The target is a ferric iron reductase FhuF-like transporter from Actinoplanes, possibly one domain of it: MDELLAAVRRAFGAGRLPGLEPGLIVHDESGWIPATALTGGDVTLLQAAARRRWDARPHVAAALMWKAYSYWLSLPAAFGWVAGRRVLHVTASQVLVRLDAPDAPVRIGVRPGTPFTEGDPLALRSVLLDHHVTPLLDAFQREIRINRRPLLGSLAAGLAHATRHAVRAVPGATTADIDILLKALDLHDLISWEDGHLRRRTCCLAFTLPEPKICTDCCYRPQPS

The starting design is a 63-residue minibinder: MRFYIDQLRQILDENEDKPLSKKDRESAEIIIASIDFLIQLFTKEEKKEIKELKKRFKDKVNS

Here is the predicted structure of the unmutated complex.
Amino acid sequence: MDELLAAVRRAFGAGRLPGLEPGLIVHDESGWIPATALTGGDVTLLQAAARRRWDARPHVAAALMWKAYSYWLSLPAAFGWVAGRRVLHVTASQVLVRLDAPDAPVRIGVRPGTPFTEGDPLALRSVLLDHHVTPLLDAFQREIRINRRPLLGSLAAGLAHATRHAVRAVPGATTADIDILLKALDLHDLISWEDGHLRRRTCCLAFTLPEPKICTDCCYRPQPS
Amino acid sequence: MRFYIDQLRQILDENEDKPLSKKDRESAEIIIASIDFLIQLFTKEEKKEIKELKKRFKDKVNS
């Protein structure tokens, strides 16, 4: 854990990341929601929180909340692997979520004793996708009419951005680590690189907001040339 | 979310009187890419500040 947190401090400085619990481990669970409650079907908590933050149709608000959730979930996982080839076990059983943070739509933390073990990227796929993301996306699709591919695209882009920060902060790490993680999670075909810029091959649906913004990696952004 | 804004501002402020090194330029570009990816998560006031900082960055790179 110390190596992971040191890498985060090198990448982002001493300040607190808005979507992560300081030190990552949650010692007082008051006000925290276990991620198993969300994968178990109570995604209305996420949707209600999203609707409080964005004046948007239900599937757009859900997609934006998912974007925030998946980014902050994947960031410590990416840093752990890049910094030390260790898998932070961010399964739904180990992750706690806060939806009332003033500075982010979601804050991610882990239970004390969350495993952080040496492993290859396929172990991270099992932990992050099979035992957290996939069950949560299943729960979203039971409650909200939404396609899975754009949600996976947000995860891919979020993981790529998070890993890019980790690579910059870890001596000897290279941008090849981004491709390694994306390929291990079978996400690499959801993004592309254009002139050093990350592009999504899927849409985040943000353009349907009252004040629409097109992110630089959006599939609807006009192509150069 | 202010954290990303503060990082970008710090890079620009520390180099106000000199050109950005290659390392500082690349760092700012990565931070800007993350801000753009996360742009919907920022407040209206933060988006205005981001627009100002992006202009400062572009002016700095073009000088």

The site is mostly helical. The binder's first helix sets Phe3, Tyr4 and Gln7 against target Phe12. Its second helix runs past target Arg164, His165 and Arg168 toward Trp54, placing binder Phe37 among target Lys67, Tyr71, Ala157, Gly158 and His161.

All structures here are predicted, and the binding outcomes are computed from their interfaces rather than measured. Each step makes one or more swaps in the incumbent, the best binder design so far.

## Step 1: M1W, Q7M, F37E

Together, M1W, Q7M and F37E give a large predicted loss. The variant cannot be placed reliably, so its contacts are unknown. Putting a charge where binder Phe37 lay against target Ala157 and Gly158 is plausibly costly, though the other swaps may contribute.

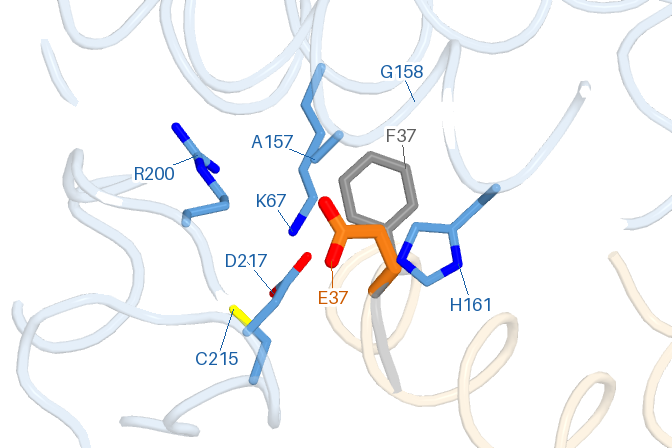
F37E overlaid on the incumbent's pose near target Lys67, Ala157 and His161, with the old side chain gray, the new orange and target residues blue. The close-ups each come from a single predicted structure, whose polar contacts are dashed; a bond that most other predictions lack is treated as absent in the text.

## Step 2: F3V, F37I

With F3V and F37I, predicted affinity is much lower. Again no dependable pose emerges. Both positions stay hydrophobic, suggesting that smaller, branched side chains cannot replace a flat ring at one or both.

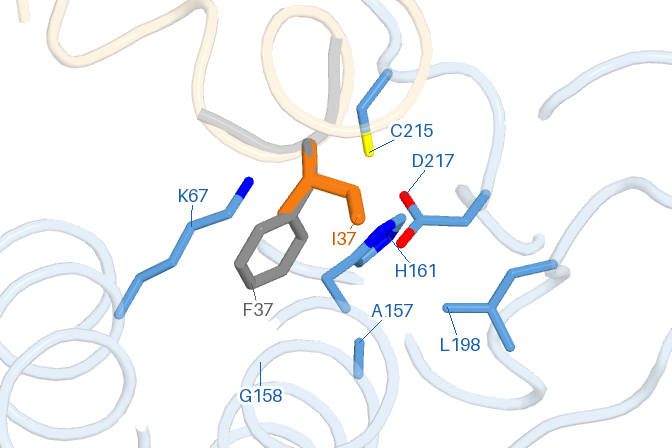
F37I overlaid on the incumbent's pose near target Lys67, Gly158 and His161.

## Step 3: I30K, D36R, F37H

The predicted effect of I30K, D36R and F37H is negative. The binder shifts, and position 30 leaves target Arg164, His165 and Arg168, perhaps through charge repulsion. Binder His37 hydrogen-bonds to target His161 but gives up Lys67, Ala157 and Gly158. Binder Arg36 keeps the contact with target Thr216.

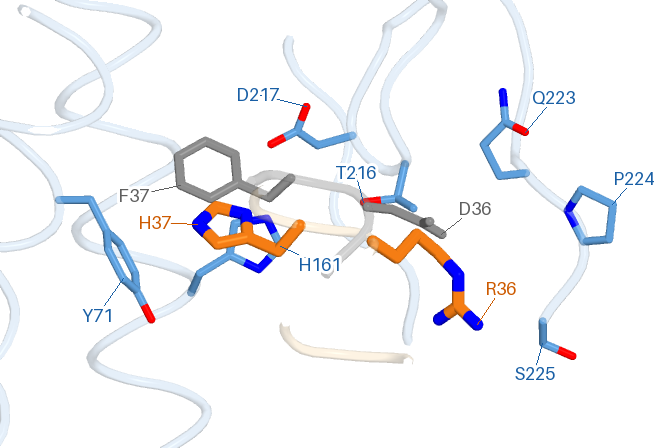
F37H and D36R with target Tyr71, His161 and Thr216.

## Step 4: S34Q, D36V

S34Q and D36V make a poorer predicted binder. Binder Gln34 keeps the hydrogen bond to target His165 and adds one to Tyr71, while position 36 loses target Thr216. Either the bulk at 34 or the lost contact could outweigh the added bond.

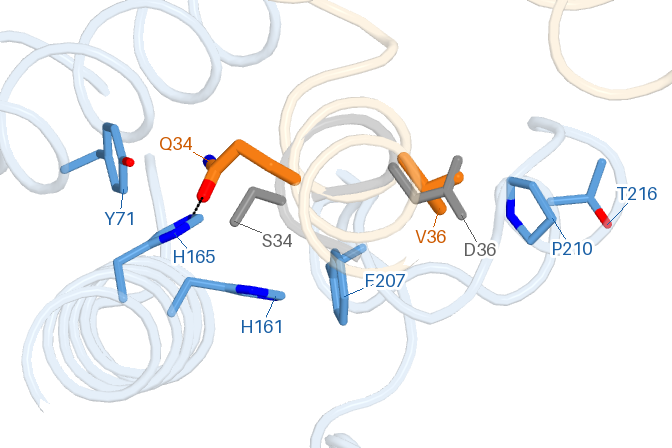
S34Q and D36V with target Tyr71, His165 and Thr216.

## Step 5: I30V, F42Y

I30V and F42Y bring a predicted gain, and this variant becomes the incumbent. Binder Val30 meets target Arg164, His165 and Arg168 as isoleucine did, and neither residue at 42 makes a lasting contact. Binder Phe3 newly reaches target Arg16 and Pro18, but contacts at the swapped positions do not explain the result.

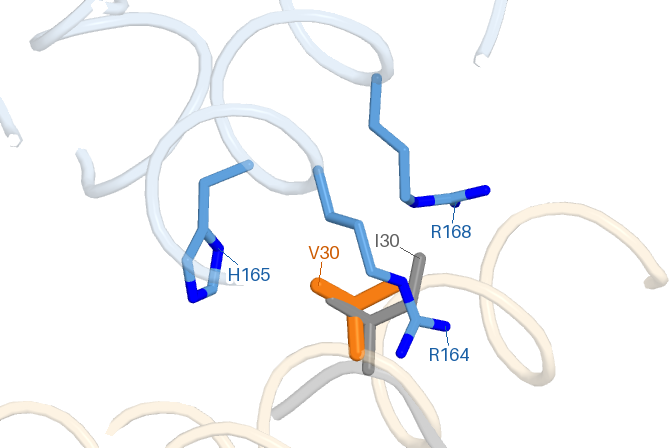
I30V with target Arg164, His165 and Arg168.

## Step 6: M1Y, Y4S, E26Q

Combining M1Y, Y4S and E26Q is predicted to diminish binding sharply. Binder Tyr1 trades a backbone hydrogen bond with target Asp103 for contacts with Trp72 and Pro105. Binder Ser4 loses tyrosine's hold on target Phe12, Tyr71 and Trp72, while position 26 still only grazes Arg168. Lost nonpolar packing at 4 is one possible cause.

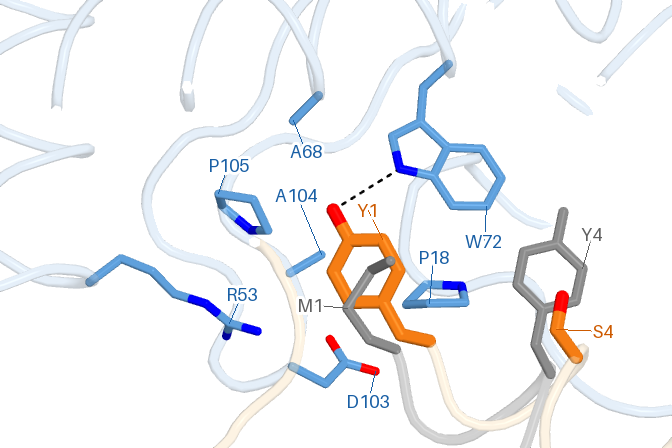
M1Y and Y4S with target Trp72, Asp103 and Pro105.

## Step 7: Y4L

Y4L alone yields a large predicted gain and is carried forward. Binder Leu4 keeps target Phe12 but gives up Trp72 and Tyr71, including a hydrogen bond to the latter. Binder Phe3 now reaches target Trp72. Leucine may preserve the useful hydrophobic contact while giving the neighboring ring room to settle.

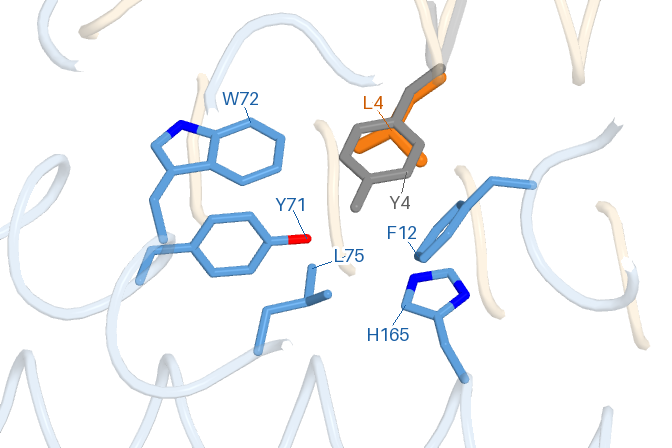
Y4L with target Phe12, Tyr71 and Trp72.

## Step 8: F3E, Q7E, V30K

Predicted affinity is far lower with F3E, Q7E and V30K, and the binder's placement is uncertain. The old contacts suggest two mismatches: glutamates arrive at the nonpolar surface around target Phe12, and lysine arrives beside target Arg164 and Arg168.

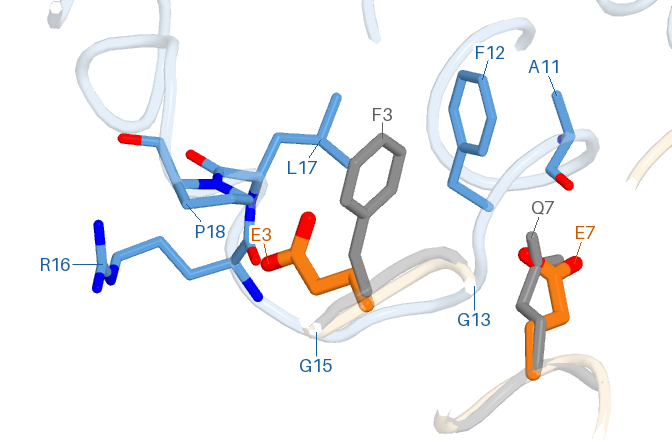
F3E and Q7E overlaid on the incumbent's pose near target Ala11, Phe12 and Leu17.

## Step 9: V30L, L41Y

V30L and L41Y leave predicted affinity about level, so the incumbent stays. Binder Leu30 keeps valine's partners. Binder Tyr41 retains target Trp54 and Ala68, adds Leu64, Lys67 and Pro105, and hydrogen-bonds to the target backbone. Meanwhile binder Met1 loses target Ala104 and Pro105, which may cancel any benefit.

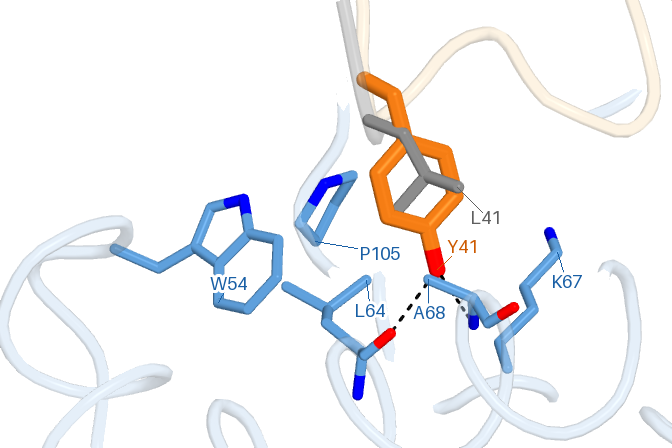
L41Y with target Trp54, Leu64, Ala68 and Pro105.

## Step 10: Q7H, V30I, I31D

Q7H, V30I and I31D have a positive predicted effect, and all are kept. Binder His7 rests on target Phe12 without glutamine's hydrogen bond to the Ala11 backbone. The restored binder Ile30 has the same partners as valine, and position 31 still only brushes target His165. These contacts offer no clear explanation, and no single swap can be credited.

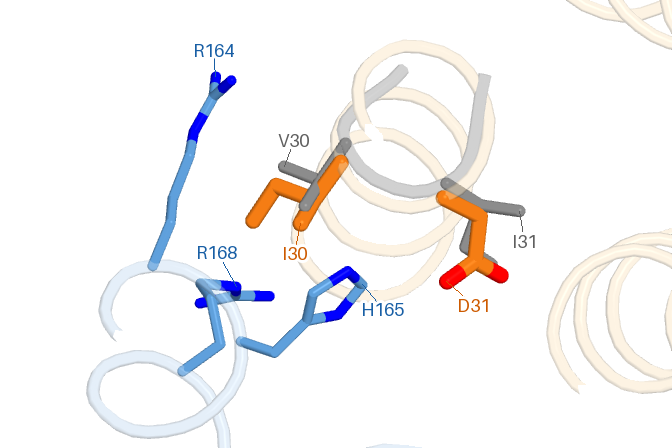
V30I and I31D with target Arg164, His165 and Arg168.

## Step 11: F3E

On its own, F3E produces a predicted loss. Binder Glu3 still touches target Phe12, Leu17, Pro18 and Trp72, though no longer Tyr71, and binder Met1 loses target Asp103, Ala104 and Pro105. A carboxylate probably pays to shed water in this largely nonpolar patch and gets little back.

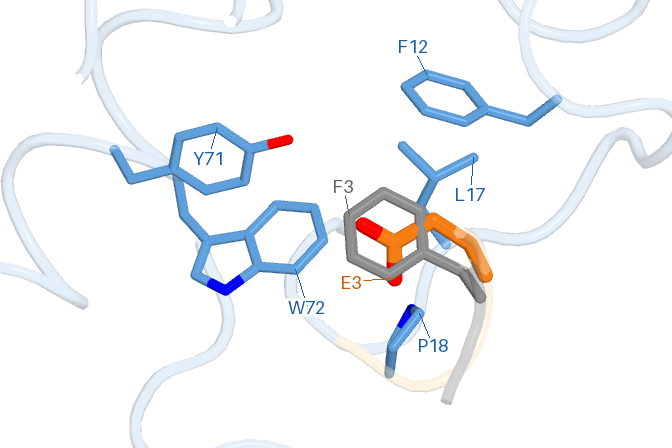
F3E with target Phe12, Leu17, Pro18 and Trp72.

## Step 12: E26D

The predicted effect of E26D is about neutral, and it is not kept. Binder Asp26 preserves the salt bridge that Glu26 makes with target Arg168 in the incumbent, and also packs against it. Either length of acid seems to serve.

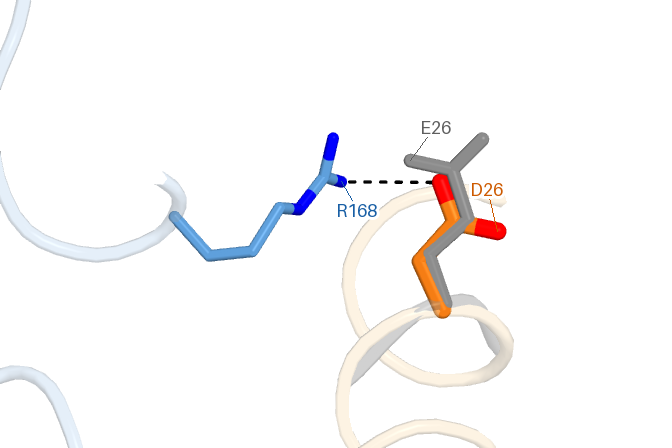
E26D with target Arg168.

## Step 13: L41F

L41F makes little difference to predicted binding, so leucine remains. The ring adds target Lys67 and Pro105 to Trp54, Leu64 and Ala68, while binder Met1 again loses target Ala104 and Pro105. As with tyrosine, extra bulk may simply exchange one contact for another.

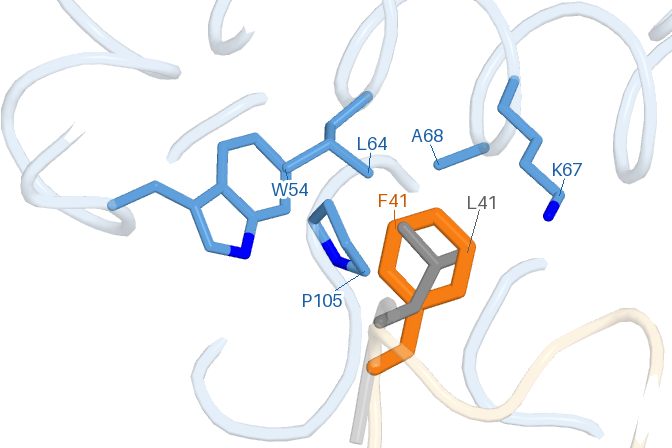
L41F with target Trp54, Lys67 and Pro105.

## Step 14: I5L, S34E

Pairing I5L with S34E is predicted to diminish binding. Position 5 has no stable target contact either way. Binder Glu34 hydrogen-bonds to target Tyr71 as well as His165, and touches His161. The parallel with glutamine in step 4 suggests that longer polar side chains fit less comfortably than serine, although neither is tested alone.

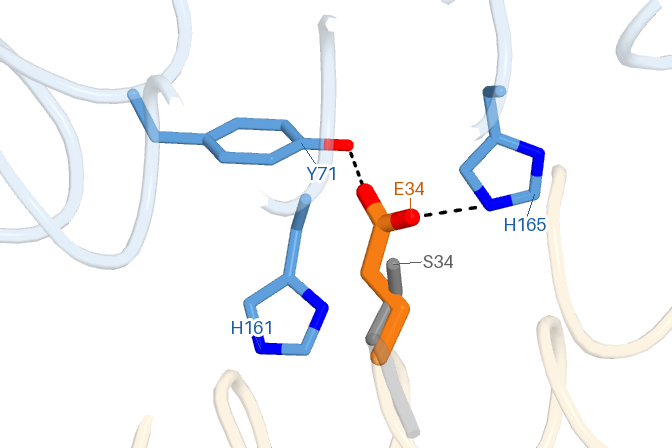
S34E with target Tyr71, His161 and His165.

## Step 15: Q40V

With Q40V, predicted affinity is essentially unchanged, and the incumbent stands. Binder Val40 keeps target Leu64 but cannot form glutamine's hydrogen bond to Lys67, which therefore seems dispensable. Binder Lys47 also comes close to the like-charged target Lys213.

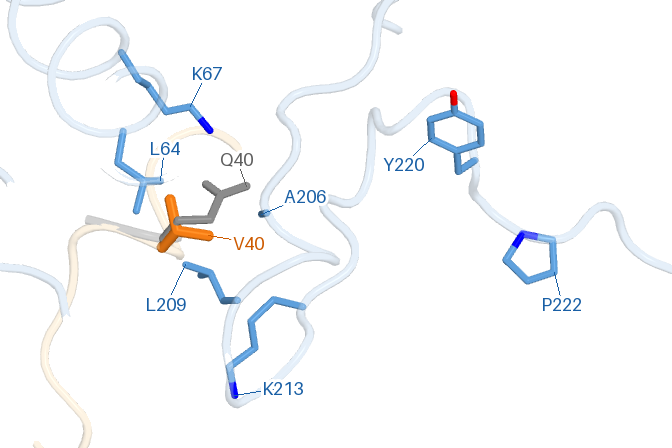
Q40V with target Leu64, Lys67 and Lys213.

## Step 16: L4M, I30Y, F37W

L4M, I30Y and F37W make a much poorer predicted binder. Binder Met4 keeps target Phe12, but binder Tyr30 and Ser34 both lose packing against target His165. Binder Trp37 retains phenylalanine's partners and adds target Tyr71. The larger rings may disturb how the second helix sits, though the swaps cannot be separated.

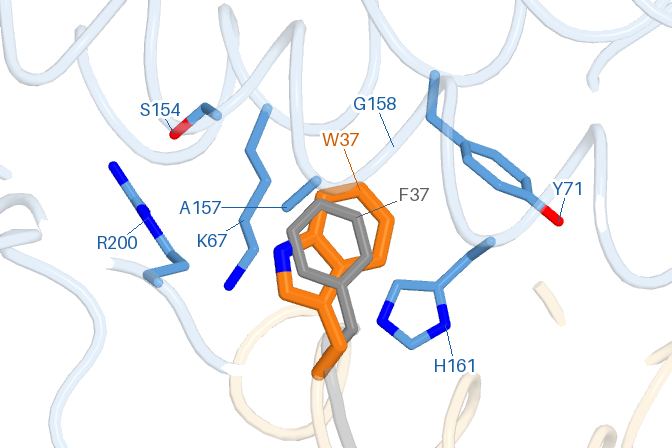
F37W with target Lys67, Tyr71, Gly158 and His161.

## What the predictions favor

The best design is the incumbent from step 10, with Y4L, Q7H, I31D and F42Y: MRFLIDHLRQILDENEDKPLSKKDRESAEIDIASIDFLIQLYTKEEKKEIKELKKRFKDKVNS

Its predicted affinity is far higher than the start's, and its interface is modelled with confidence.

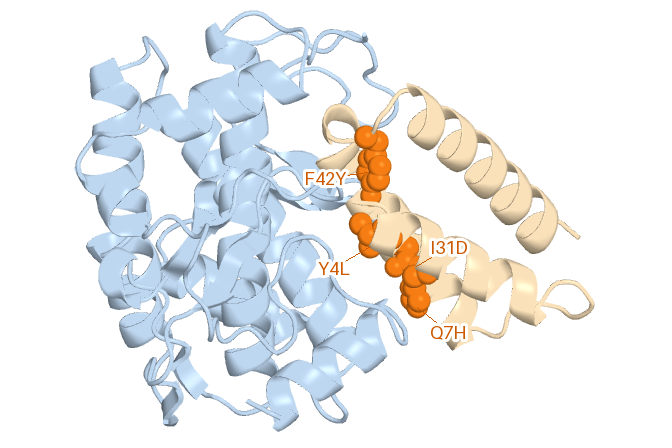
The final complex, with the target pale blue, the binder pale orange and side chains that differ from the start as orange spheres.

On the binder's first helix, the predictions favor nonpolar packing around target Phe12. Phe3 over glutamate and Leu4 over tyrosine are the clearest preferences, since single swaps support both. Binder His7 joins the same patch.

On the second helix, they favor Phe37 against target Ala157, Gly158 and His161, a small Ser34 bonded to target His165, and an aliphatic residue at 30 beside target Arg164 and Arg168. These preferences rest on combined swaps. There is more freedom elsewhere: either acid at 26, glutamine or valine at 40, and leucine or an aromatic ring at 41.

The predictions argue against glutamate at 3, serine at 4, lysine or tyrosine at 30, longer polar residues at 34, and every replacement tried for Phe37. On this target, extra contacts and hydrogen bonds do not by themselves raise predicted affinity.